User: How can a nanobody grip a surface where acidic side chains lie among nonpolar ones? The target is a Bacillota peptidase A2 domain-containing protein.

Target: MKIRLENGLPIVSLRIEYRDKKIELDNVLIDTGSSNTIIDADLAGDVGIEIDPIKGKAKRMYGVGGESELCYEQPVSRLKIDSKILEEFRLQLGITRETYGFDAILGSDYFISQKSIIDYKTYSIK

Starting nanobody: DVQLVESGGGLVQPGGSLRLSCAASESLSSIKNMAWYRQGPGEQRELVAVINSSGSTNYADSVKGRFTISRDNAKNMVYLLMSNLRPEDTAVYYCNRLSARPWGQGTQVTVSS

Modelled complex:
Amino acid sequence: MKIRLENGLPIVSLRIEYRDKKIELDNVLIDTGSSNTIIDADLAGDVGIEIDPIKGKAKRMYGVGGESELCYEQPVSRLKIDSKILEEFRLQLGITRETYGFDAILGSDYFISQKSIIDYKTYSIK
Amino acid sequence: DVQLVESGGGLVQPGGSLRLSCAASESLSSIKNMAWYRQGPGEQRELVAVINSSGSTNYADSVKGRFTISRDNAKNMVYLLMSNLRPEDTAVYYCNRLSARPWGQGTQVTVSS
């Protein structure tokens, strides 16, 4: 992934693939201060990620500023983000576009699970 | 820009039932996820129930077994059937998509003897 600075914030573009569908997200915040990764629920729905009534749960998500929003959290398997395939990844679905103006927020759970390197020298994520 | 109008609230005794309705200004067939929320006096808004496009549902633990969410795409309606109501269910109830602002006006449910 290539990092852009937008208003001083690290923003990426990435592709999400799930089953037979894929979408491009152009406004994704990199936020290592967040323990959780969240995708806008409508955008997730466009790639076929819908509420899982058996394994999912309602959760309150807390942002960097201490504000909270209600979201839905569920495990998702065979979720491809660019070249990385996630299994049993606890994904949050919420309202990031309306609340924060982002298509998604990549949190510490993604970077830890994928052993990613965030490189501000080269503006890339490996 | 979906407008959602809640109705069906009222005053009810403990143990009673109510059915809330949510009328959508756009076709529900294009909306993947619908939800009911509530906000009690002095409390934060909380998620009560969700329903996806296939009709699958989930509920907050505090209402599981007592509330039923449903959708009728032909009528552009989402419903919340509330049974065995308790005083702690007193709140303004809102329907919305999972990714939602603005909120509607909501409908008041008051459970009091």

Advisor: It must cover nonpolar groups without stranding charges away from water. All structures and binding outcomes here are computer predictions, not measurements. Numbering is sequential along each chain, not by an antibody scheme. Each candidate alters the template, the best binder so far.

User: Judge S53N with R97K: does predicted binding drop?

Advisor: Yes, it drops, so the template stays. In CDR2, S53 hydrogen-bonds to target E50, while CDR3's R97 forms a salt bridge with target D42. The candidate cannot be placed reliably, and either change could be responsible.

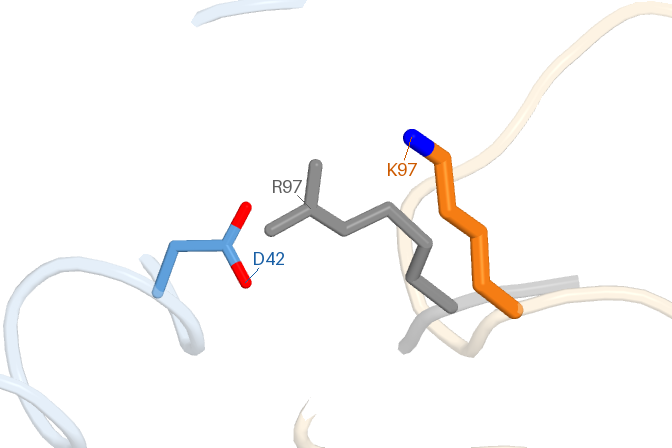
R97K near target D42, with the old side chain gray, the new one orange and target residues blue. These views use one predicted model apiece and draw its polar contacts as dashes; a bond that most other predictions lack is treated as absent in the text.

User: Does N58D with L98R favor or disfavor binding?

Advisor: The pair disfavors predicted binding and is dropped. CDR2's N58 hydrogen-bonds to target Y72 and the G56 backbone, and CDR3's L98 touches target I51. No dependable complex emerges. Both changes put charge against uncharged partners, a plausible cost.

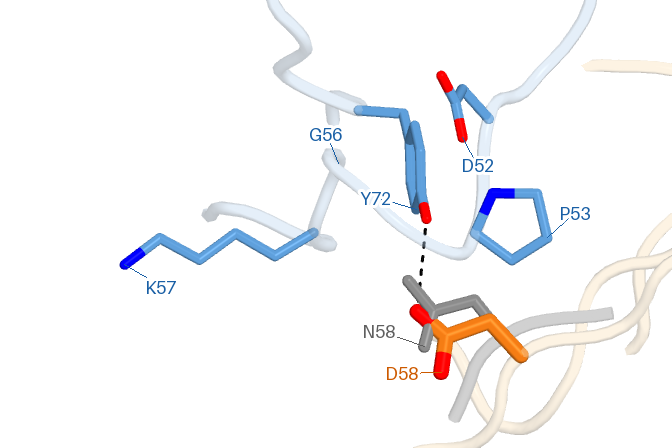
N58D with target D52, P53, G56, K57 and Y72.

User: How should N33F rank against the template?

Advisor: Above it in predicted binding, making this the new template. In CDR1, asparagine touches only target I51, whereas phenylalanine also reaches A41 and L93. The ring probably helps by covering this nonpolar patch.

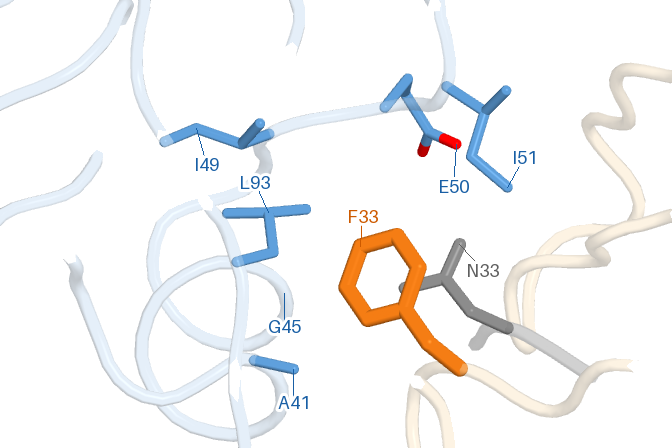
N33F with target A41, G45, I49, E50, I51 and L93.

User: Does modelled binding drop with F33V?

Advisor: Yes, and F33 stays. Valine keeps target I51 but loses A41 and L93, suggesting that a nonpolar side chain also needs reach here.

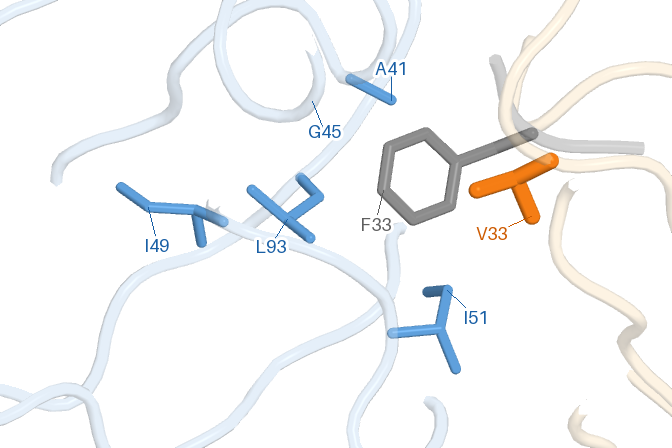
F33V with target A41, G45, I49, I51 and L93.

User: Comment on F33K with R97K.

Advisor: They strongly disfavor predicted binding and are discarded. The template's F33 covers the nonpolar patch, while R97 pairs with target D42 and E98. The candidate's placement is uncertain. Burying lysine could be costly, but the changes cannot be judged separately.

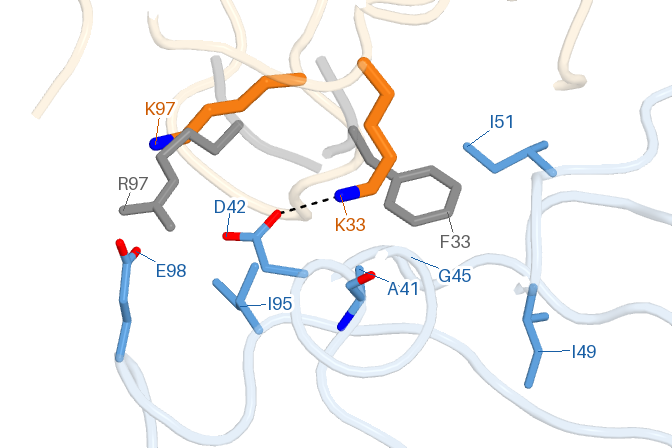
F33K and R97K with target A41, D42, G45, I49, I51, I95 and E98.

User: Where does F33T rank?

Advisor: Below the template in the predictions, so F33 remains. Threonine trades contact with target A41, I51 and L93 for hydrogen bonds to D42, and the binder shifts. Those bonds apparently cannot replace the nonpolar cover.

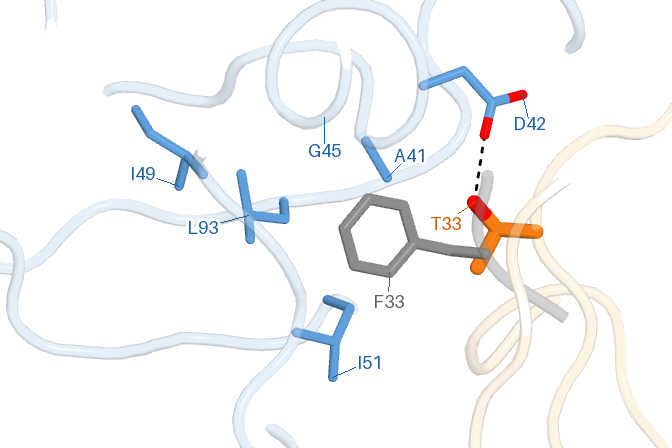
F33T with target A41, D42, G45, I49, I51 and L93.

User: Judge S30R with L98F: does binding drop?

Advisor: No, predicted binding climbs, and both join the template. CDR1's S30 grazes target D42, while R30 finds no lasting partner. F98 keeps leucine's contacts with target Y72 and L93 and adds A41 and I51. Fuller packing may explain the gain, though neither change is isolated and the binder repositions, taking F33 off target L93.

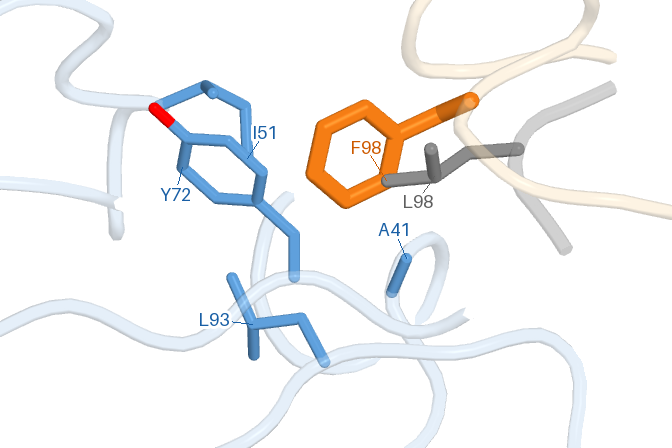
L98F with target A41, I51, Y72 and L93.

User: Does S54R favor binding?

Advisor: It disfavors predicted binding and is left out. This CDR2 serine has no persistent contact in the template. Arginine forms a salt bridge with target E50 but approaches target K21, where repulsion may outweigh the attraction.

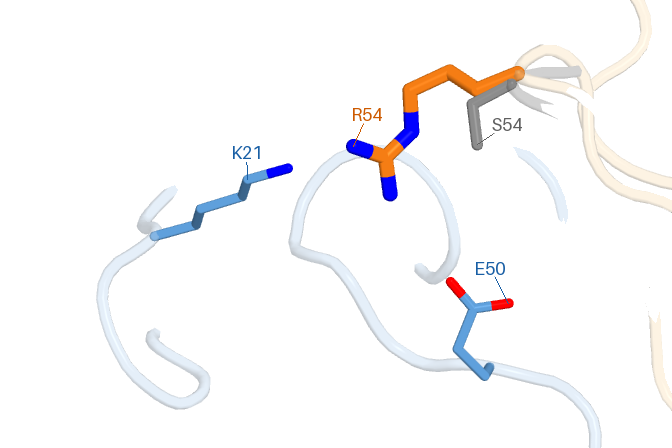
S54R with target K21 and E50.

User: How should F98Y be ranked?

Advisor: Far below the template in modelled binding, so F98 stays. Tyrosine hydrogen-bonds to the target backbone at Y72 and L93 and touches G94, but loses I51. Its hydroxyl may cost more to bury than those bonds repay.

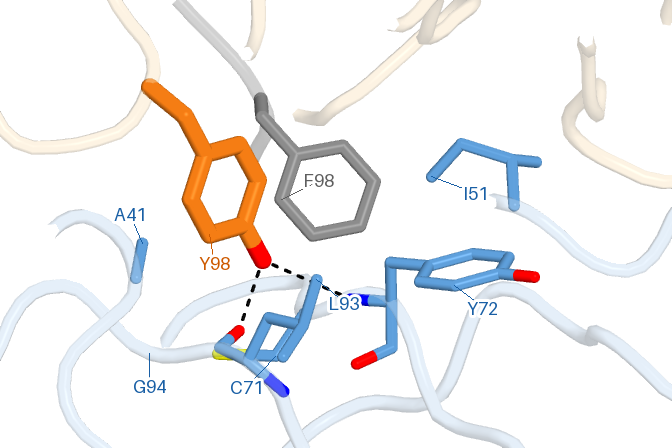
F98Y with target A41, I51, C71, Y72, L93 and G94.

User: Does binding drop with K32G and S56K?

Advisor: Yes, predicted binding falls sharply, and neither is kept. CDR1's K32 lies against target D42 and G45 and forms a salt bridge with D46, while CDR2's S56 only brushes target E50. Glycine cannot make that bridge, but with no reliable complex and two changes, the cause is unresolved.

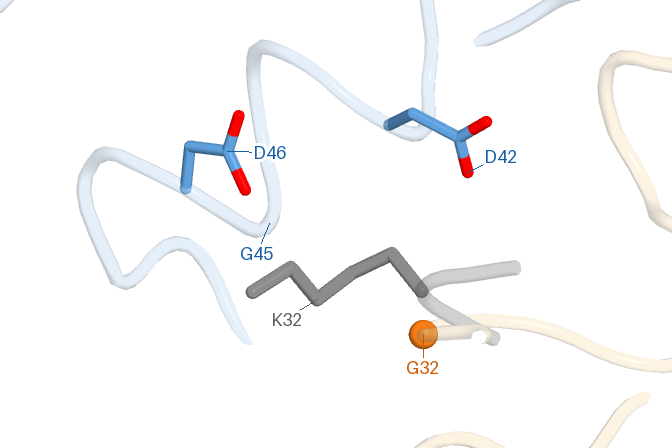
K32G with target D42, G45 and D46.

User: Comment on F33M with R101P.

Advisor: They favor predicted binding and enter the template. F33 now touches target G45 and I51, whereas flexible methionine reaches A41, A44, I51 and L93. In CDR3, proline gives up a hydrogen bond to the target's S68 backbone but removes a positive charge near its R60. The binder shifts, bringing framework Q44 and R45 against target R60. Either change could contribute.

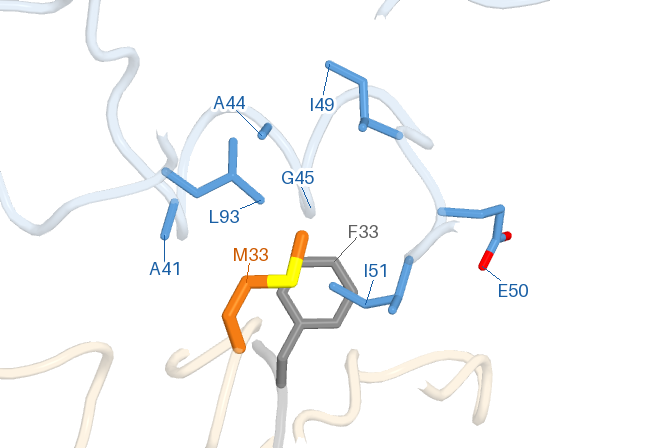
F33M with target A41, A44, G45, I49, E50, I51 and L93.

User: Where does K32R with S99Y rank?

Advisor: Far below the template in the predictions, and both are dropped. K32 pairs with target D46, while CDR3's S99 touches target E69 and hydrogen-bonds to the L70 backbone. The charge is preserved, yet no clear docking emerges. Either larger side chain might crowd the interface.

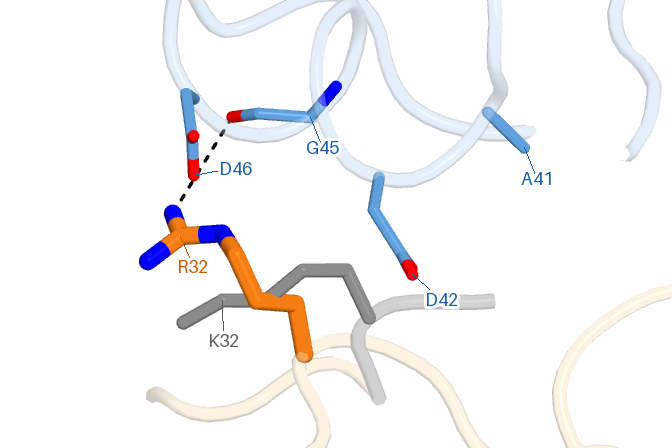
K32R with target A41, D42, G45 and D46.

User: Judge S54A with S56I: does binding drop?

Advisor: Yes, steeply in the model, so the serines stay. In this template both hydrogen-bond to target E50, and S56 also bonds to the I51 backbone. The candidate has no trustworthy placement. Removing both hydroxyls may leave that acid poorly partnered.

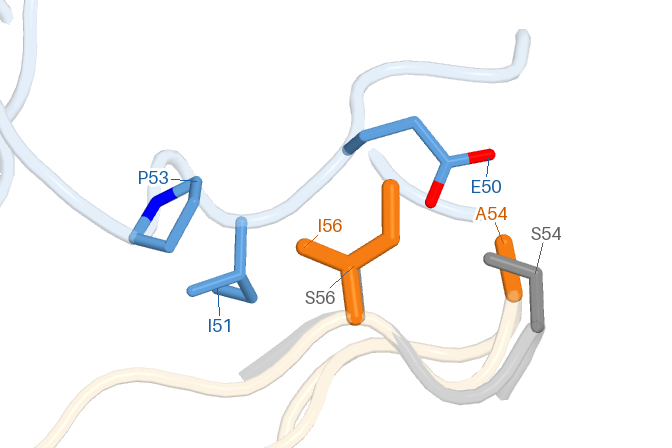
S56I and S54A, laid onto the earlier design's pose, with target E50, I51 and P53.

User: Does N52Y with S99N favor or disfavor binding?

Advisor: The pair disfavors predicted binding and is set aside. CDR2's N52 hydrogen-bonds to target E50 and the I49 backbone; tyrosine instead rests against E50 and bonds to the I51 backbone. N99 touches target L70 without serine's hydrogen bond. The binder moves, perhaps to accommodate the extra bulk, and K32 loses its backbone bond to target D42.

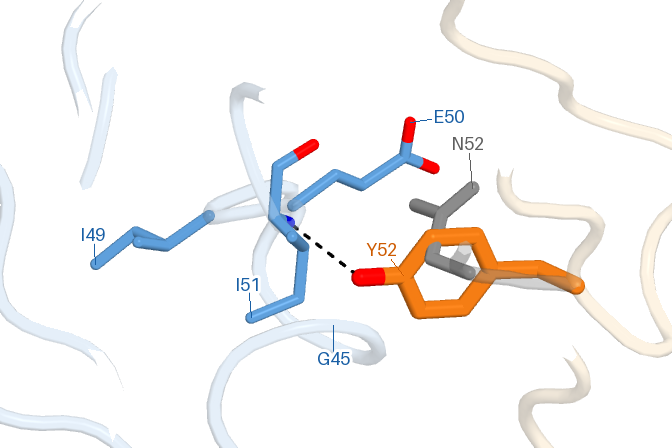
N52Y with target G45, I49, E50 and I51.

User: How should N52S with P101R be ranked?

Advisor: Above the template in predicted binding, so both are adopted. S52 gives up asparagine's hydrogen bonds and only skims target I51. Neither proline nor arginine at 101 holds a steady contact. The contacts do not explain this gain.

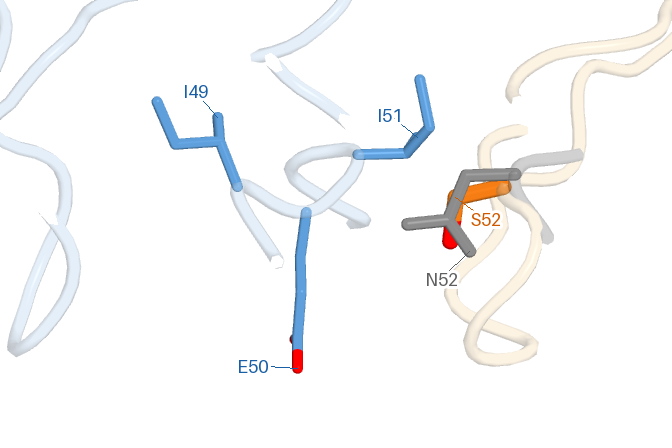
N52S with target I49, E50 and I51.

User: Does binding drop with R97S?

Advisor: Yes, predicted binding plunges, and R97 stays. Arginine bridges target D42 and E98 and lies against I95. Short, neutral serine cannot do the same, which probably explains why no convincing complex forms.

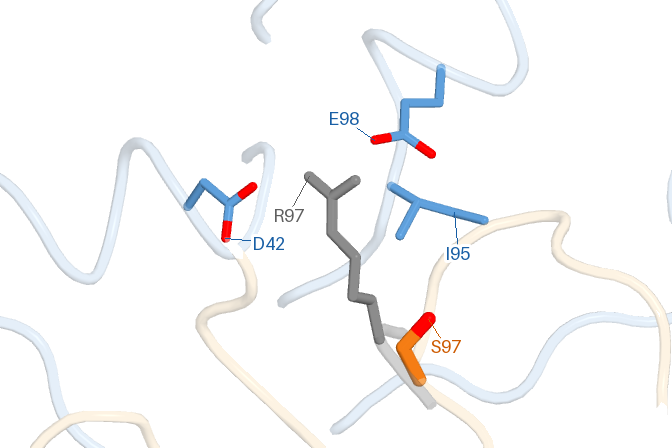
R97S with target D42, I95 and E98.

User: Which design is best overall, and what does this target want?

Advisor: The best carries S30R, N33M, N52S and L98F, with position 101 back to arginine. It is predicted to bind far better than the start, with a confidently modelled interface.

Final nanobody: DVQLVESGGGLVQPGGSLRLSCAASESLSRIKMMAWYRQGPGEQRELVAVISSSGSTNYADSVKGRFTISRDNAKNMVYLLMSNLRPEDTAVYYCNRFSARPWGQGTQVTVSS

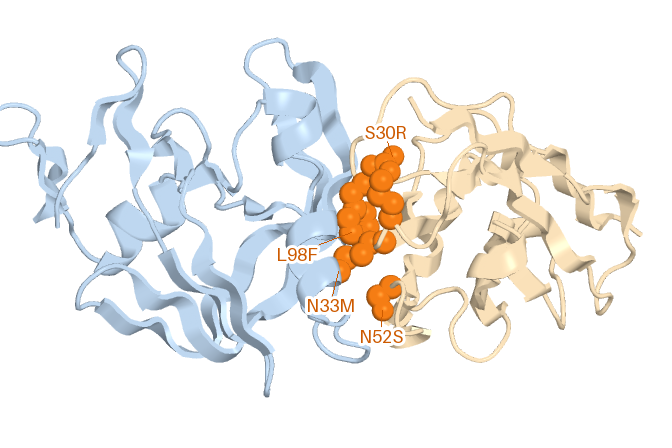
The whole final complex, with the target pale blue, the binder pale orange and side chains that differ from the start as orange spheres.

The predictions favor sizeable nonpolar side chains over target A41, I51, Y72 and L93: methionine or phenylalanine at binder position 33, and phenylalanine at 98. Around them, they favor R97 between target D42 and E98, K32 beside target D46, and small polar CDR2 residues, with S56 and N58 bonding to the target backbone. Support for K32, S56 and N58 comes from contacts and paired changes only. Framework Y37 and L47 extend the nonpolar contact, while Q44 and R45 meet target R60.

The predictions disfavor short side chains at binder position 33, tyrosine at 98, serine at 97, and arginine at 54 near target K21. Here, a new hydrogen bond or salt bridge is not enough to improve predicted binding.